Sequence variants of a nanobody designed against UPF0434 protein Rumeso_03761

Target, UPF0434 protein Rumeso_03761 from Alphaproteobacteria: MTDETATPEPEAADRAPSTPGFDPRMLEALVCPQTHGVLLYDAERQELVSRAAHLAYPIRDGIPIMLASEARALD

Starting nanobody (VHH): QLQLVESGGGLVQAGGSLRLSCTASGSAVYMGWFRQGPGKEREFVAVINVDFGLKSYVDSVKGRFTISRDNAKNTLYLQMNSLKSEDTAVYYCAAIFGQELEFDYWGKGTRVTVSS

A model of the two together, with the target as the first chain:
């Protein structure tokens, strides 16, 4: 019997409420939306850090929030 | 309305090749491929940054799979070479269109079966 929780349940290419969280192996493809520079993953704080922008973008419930208004300012 | 339509799955012998396609009806920021094998959780396979062409792969497929995109056709590809039985899975196309890095949009999946 198929385990329904092991199969993703996307709605016909529409938005799905349950998605896989951030996988650090994706990091090499990611850029900071402000500087287009590299991002660093801080697993302890659950942040993606843009040193060039002096911002740390939060990862909430496994979803990176790449908005400056939600980011923690770095010194 | 965003739509993701996958194709290209099938039955192939180990060592063979398949090319998966995914046509999107809008412009994504990131597009990727995920897969779910029998009795396993869905796993990341590959992702491409649409504007910058940066790519990343799970280690188990590096050197064998190539993600690419035809911008004119708004079509994502996964070229799968040197296929192994452990690559057997349902493969899903997924996309990020918003300001959050959340794969909100998913295709229905295309099955790839690799026989020994």
């Amino acid at each position: 019997m198929t385990d329904e929780t092991a199969t993703p349940e996307p709605e016909a290419a529409d938005r799905a409420p349950s998605t896989p969280g951030f996988d650090p192996r994706m990091l090499e493809a990611l850029v900071c939306p402000q500087t287009h520079g590299v991002l660093l993953y801080d697993a302890e704080r659950q942040e993606l850090v843009s040193r060039a922008a002096h911002l740390a973008y939060p990862i909430r419930d496994g979803i990176p929030i790449m908005l400056a208004s939600e980011a923690r300012a770095l010194d | 309305q965003l739509q993701l339509v996958e194709s290209g799955g099938g039955l192939v012998q180990a060592g063979g090749s398949l090319r998966l396609s995914c046509t999107a009806s809008g412009s994504a920021v990131y597009m990727g491929w995920f897969r779910q094998g029998p009795g396993k959780e869905r796993e990341f396979v590959a992702v491409i940054n649409v504007d910058f062409g940066l790519k990343s792969y799970v280690d188990s497929v590096k050197g064998r799979f190539t993600i690419s995109r035809d911008n004119a056709k708004n079509t994502l590809y996964l070229q799968m070479n040197s296929l192994k039985s452990e690559d057997t899975a349902v493969y899903y196309c997924a996309a990020i269109f918003g300001q959050e890095l959340e794969f909100d949009y998913w295709g229905k999946g295309t099955r790839v079966t690799v026989s020994s």

The target site comprised helical residues Arg25, Met26, Glu28 and Ala29 and loop residues Leu30, Val31, His36 and Ile63 to Leu67. All structures and outcomes were computed, not measured. Numbering is sequential along each chain. Each candidate was made from and ranked against the parent sequence, the best design up to that point.

Binding after L101Y with D104N was predicted to be weaker. Binder Leu101 had rested against target Leu30, Pro64 and Met66, whereas binder Asp104 had no steady partner. The candidate could not be placed reliably; a larger, more polar tyrosine may have suited this hydrophobic patch poorly, although neither substitution was tested alone.

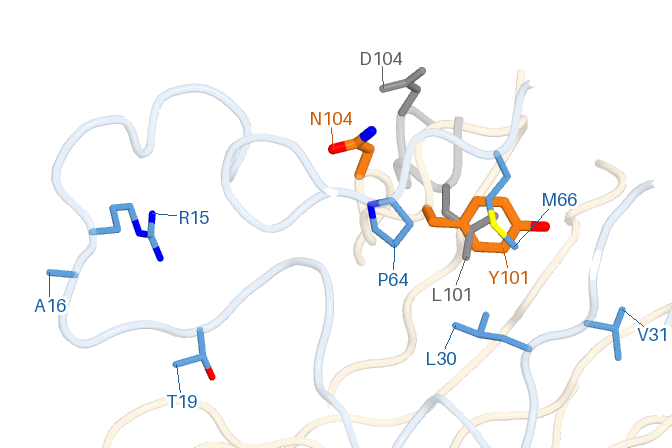
L101Y and D104N with target residues including Leu30, Pro64 and Met66 (old side chains gray, new ones orange, target residues blue). These views use one predicted model apiece and draw its polar contacts as dashes; a bond that most other predictions lack is treated as absent in the text.

Y105S was likely neutral for predicted binding and was not kept. Neither side chain consistently touched the target, and a shift in pose that parted binder Phe34 from target Met26 had no evident cost.

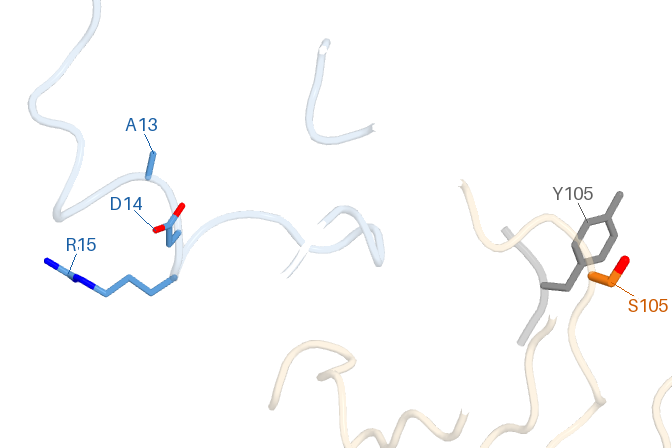
Y105S with target Ala13, Asp14 and Arg15.

The model suggested that N49V with Y105Q lowered affinity. The binding mode became uncertain. Binder Asn49 had hydrogen-bonded to the backbone of target Ala29, which a valine side chain cannot do, making N49V the more plausible cause.

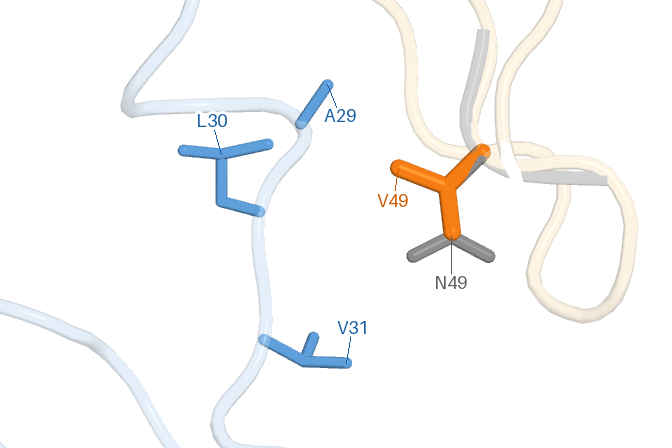
N49V laid onto the parent's pose, with target Ala29, Leu30 and Val31.

Predicted binding after V47M with F52T was about the same, and the parent sequence stood. Binder Met47 kept valine's contact with target Met26 and also reached Leu30, while binder Thr52 only grazed phenylalanine's former partners, target Val31 and His36. The nanobody shifted, losing the hydrogen bonds from its Asn49 and Ser56, so gains and losses may have cancelled.

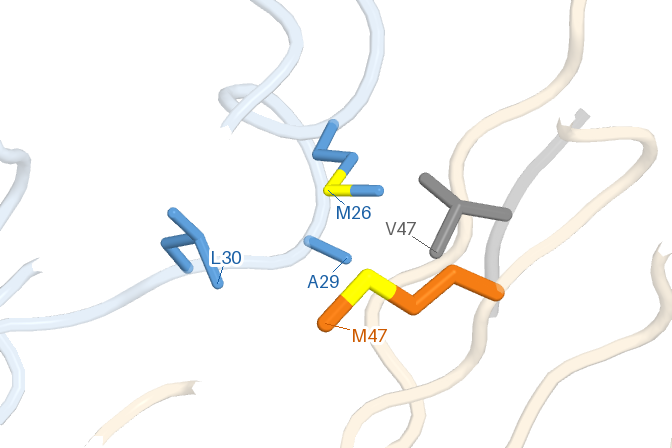
V47M with target Met26, Ala29 and Leu30.

L54W was predicted to be detrimental to binding. Binder Leu54 had lain against target Ala29, and tryptophan gave no dependable pose, perhaps because its ring was too bulky so near the helix.

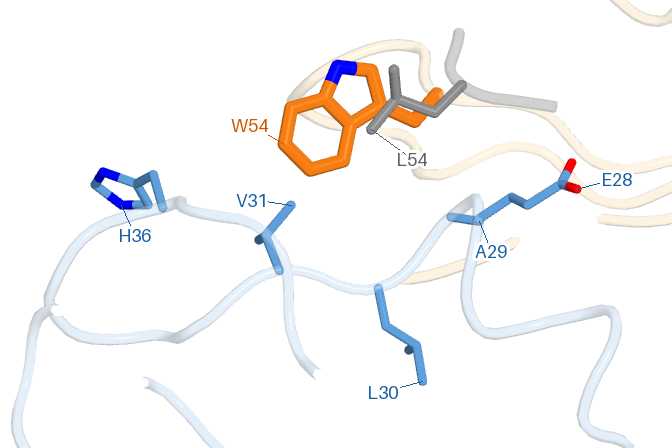
L54W with target Glu28 to Val31 and His36.

The model suggested that F52V left affinity roughly where it was, and it was not retained. Valine still touched target His36 but not Val31, and in the shifted pose binder Phe34 and Asn49 lost their contacts. An aromatic ring appeared dispensable at position 52.

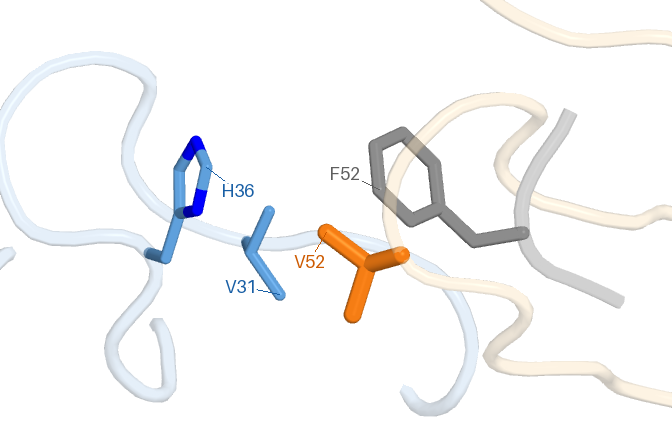
F52V with target Val31 and His36.

Binding after E100R was predicted to be stronger, and this candidate became the parent sequence. Glutamate had touched only target Ile65; in an adjusted pose, arginine also met Ile63. Its longer aliphatic stem may have covered the isoleucines better, though the charge reversal could also have mattered.

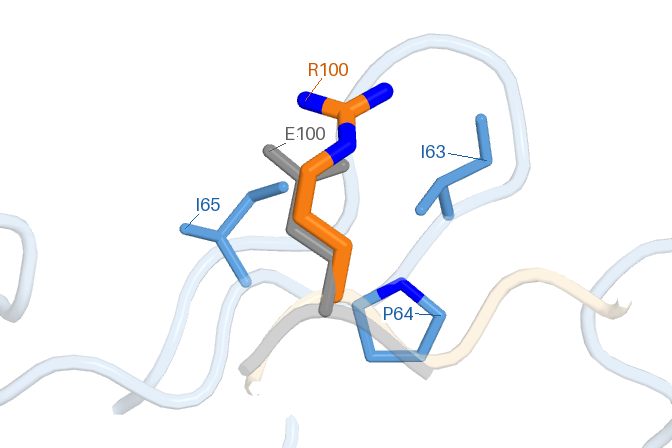
E100R with target Ile63, Pro64 and Ile65.

Y30H was expected to be strongly detrimental to binding. Binder Tyr30 had contacted target Leu30 and hydrogen-bonded to the backbone of Val31. Histidine gave no reliable complex, possibly because its small polar ring was a poor partner for leucine.

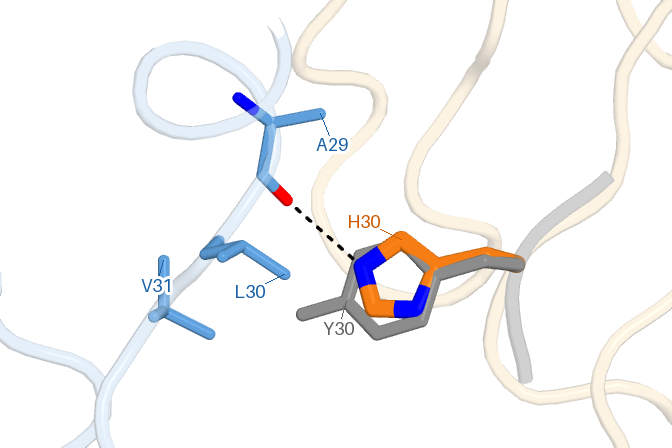
Y30H with target Ala29, Leu30 and Val31.

The model suggested that Y30F with L54V left affinity lower than before. Phenylalanine lacked the hydroxyl for bonding to target Val31, and valine offered less reach toward target Ala29. The pose was unresolved, and either substitution could have been responsible.

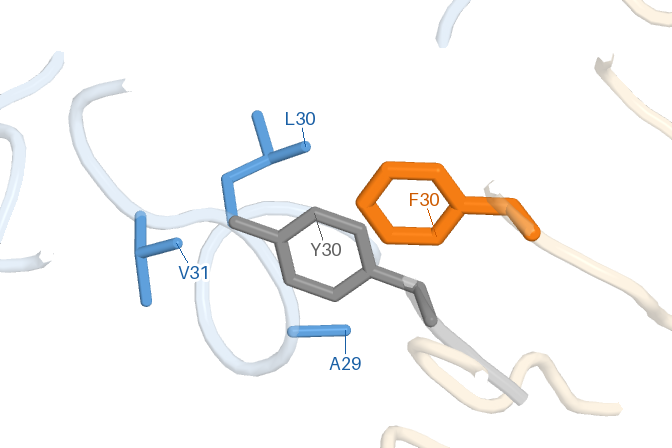
Y30F with target Ala29, Leu30 and Val31.

Computed binding after K55N with S56W was far weaker. Binder Lys55 had only brushed target Glu28 and Ala29, but binder Ser56 had touched target Met26 and hydrogen-bonded to the Arg25 backbone. No convincing pose remained; a rigid indole may have crowded the helix.

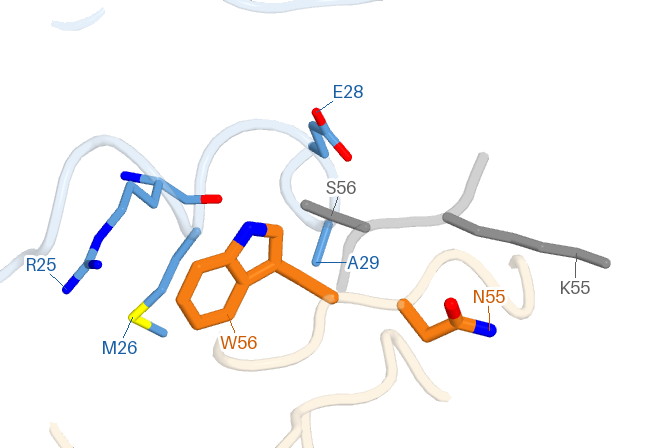
K55N and S56W with target Arg25, Met26, Glu28 and Ala29.

Q99A was likely beneficial for predicted binding and was carried forward. Both residues made a main-chain hydrogen bond with target Met66 and touched Leu67, so the glutamine amide seemed unnecessary. The contacts did not explain the gain.

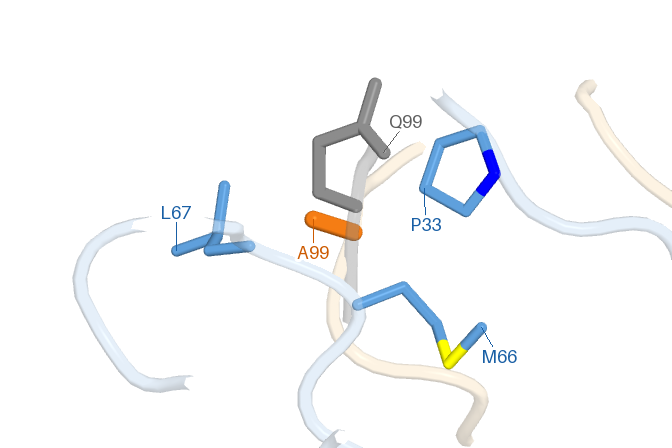
Q99A with target Pro33, Met66 and Leu67.

The model suggested that S56R with F103I left affinity much lower. Both replaced residues had contacted target Met26, and the candidate could not be positioned with confidence. Arginine may have been repelled by target Arg25, serine's hydrogen-bond partner, or isoleucine may have filled the phenylalanine's space poorly.

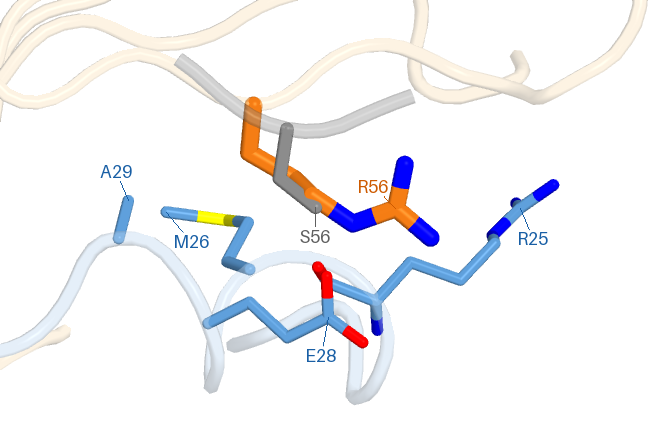
S56R with target Arg25, Met26, Glu28 and Ala29.

Binding after Y30L with E102H was predicted to be stronger, and both substitutions entered the parent sequence. The binder's new Leu30 met target Leu30, as had the tyrosine, which by then lacked its hydrogen bond. Binder His102 kept glutamate's contact with target Ile63. Losing a hydroxyl and a charge may have suited these nonpolar partners, but the unchanged contacts singled out neither substitution.

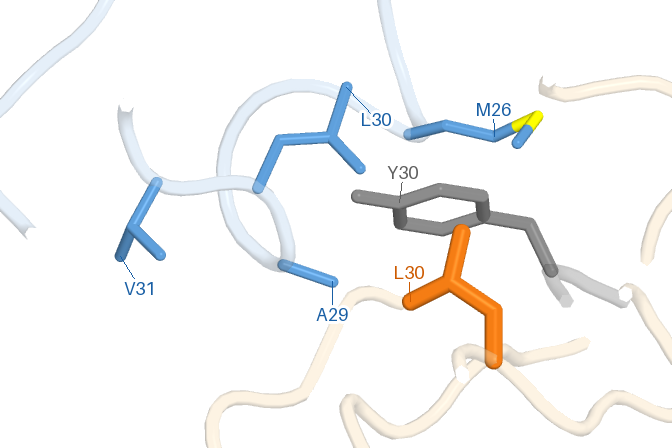
Y30L with target Met26, Ala29, Leu30 and Val31.

H102W was predicted to be highly detrimental to binding. Tryptophan stayed against target Ile63 and additionally reached Pro20 and Gly21. The contacts did not account for the loss, and touching more of the target was evidently no guarantee of a better fit.

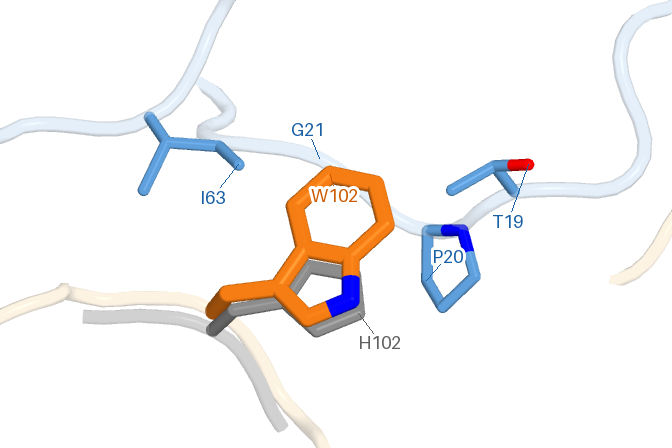
H102W with target Thr19, Pro20, Gly21 and Ile63.

The model suggested that L101G with H102E sharply reduced affinity. Glycine gave up leucine's contacts with target Leu30, Pro64 and Met66, including the main-chain bond to Pro64, and only skimmed Ile63, while binder Glu102 found no steady partner. As the nanobody moved, its Leu30 reached target Ala29, but its Ala99, Arg100 and Phe103 lost target Leu67, Ile65 and Met26, respectively. This was consistent with Leu101 anchoring the binder loop, although H102E may have contributed.

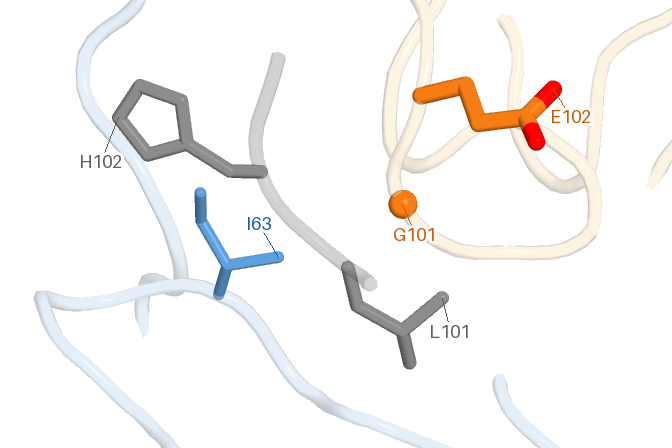
L101G and H102E with target Ile63, the old binder laid onto the new pose.

Modelled binding after S56M with F97S was stronger, and both were kept. Methionine traded serine's hydrogen bond to target Arg25 for packing along Arg25, Met26 and Glu28, while binder Phe44 and Phe103 lost their contacts with that helix. A flexible, uncharged chain may have fitted where tryptophan and arginine seemed not to. Binder position 97 made no steady contact before or after, but an indirect effect remained possible.

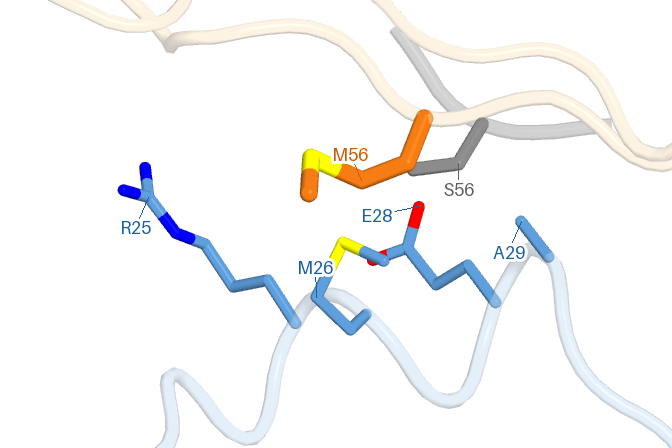
S56M with target Arg25, Met26, Glu28 and Ala29.

L30F with L54V was expected to be severely detrimental to binding. Binder Phe30 touched target Ala29 as well as Leu30, and binder Val54 still met target Ala29. The pose shifted, moving binder Met56 off target Met26 and onto Ala29, while binder Phe103 regained target Met26. The altered shapes may have disturbed the fit along the helix, though their effects could not be separated.

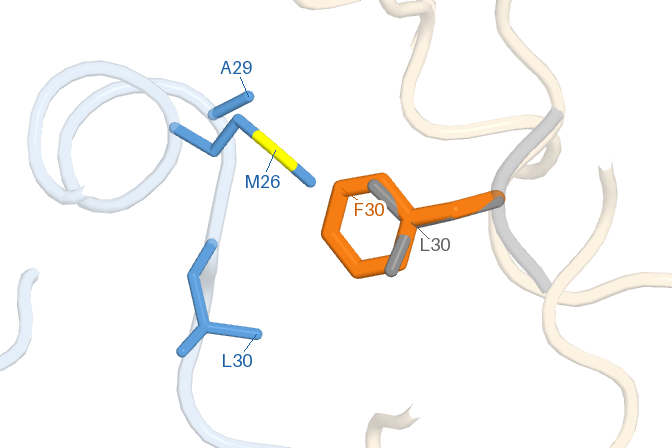
L30F with target Met26, Ala29 and Leu30.

The best design in the series carried Y30L, S56M, F97S, Q99A, E100R and E102H. It ranked far above the start, and its interface was predicted with confidence.

Final nanobody: QLQLVESGGGLVQAGGSLRLSCTASGSAVLMGWFRQGPGKEREFVAVINVDFGLKMYVDSVKGRFTISRDNAKNTLYLQMNSLKSEDTAVYYCAAISGARLHFDYWGKGTRVTVSS

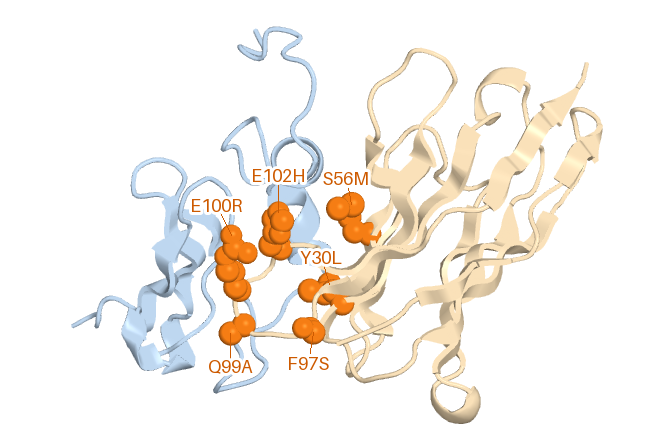
The final complex, with the target pale blue, the binder pale orange and side chains differing from the start as orange spheres.

Overall, the predictions favored a largely hydrophobic interface supported by hydrogen bonds to the target backbone. Along the target's Ile63 to Leu67 loop, they favored leucine at binder position 101, flanked by a small Ala99, a long Arg100 and a medium-sized His102, with main-chain bonds to target Pro64 and Met66. Around the helix, they favored an aliphatic binder Leu30 against target Leu30, binder Val47 and Leu54 against target Met26 and Ala29, and a flexible, neutral binder Met56. Polar support came from binder Asn49, bonded to the target Ala29 backbone, and binder Asp59, in a salt bridge with target Arg25.

Binder positions 52 and 105 tolerated smaller residues. The predictions disfavored histidine at binder position 30 and tryptophan at 54 or 102. On the less direct evidence of paired substitutions, they also disfavored tyrosine or glycine at 101, tryptophan or arginine at 56, valine at 49, and phenylalanine at 30 together with valine at 54.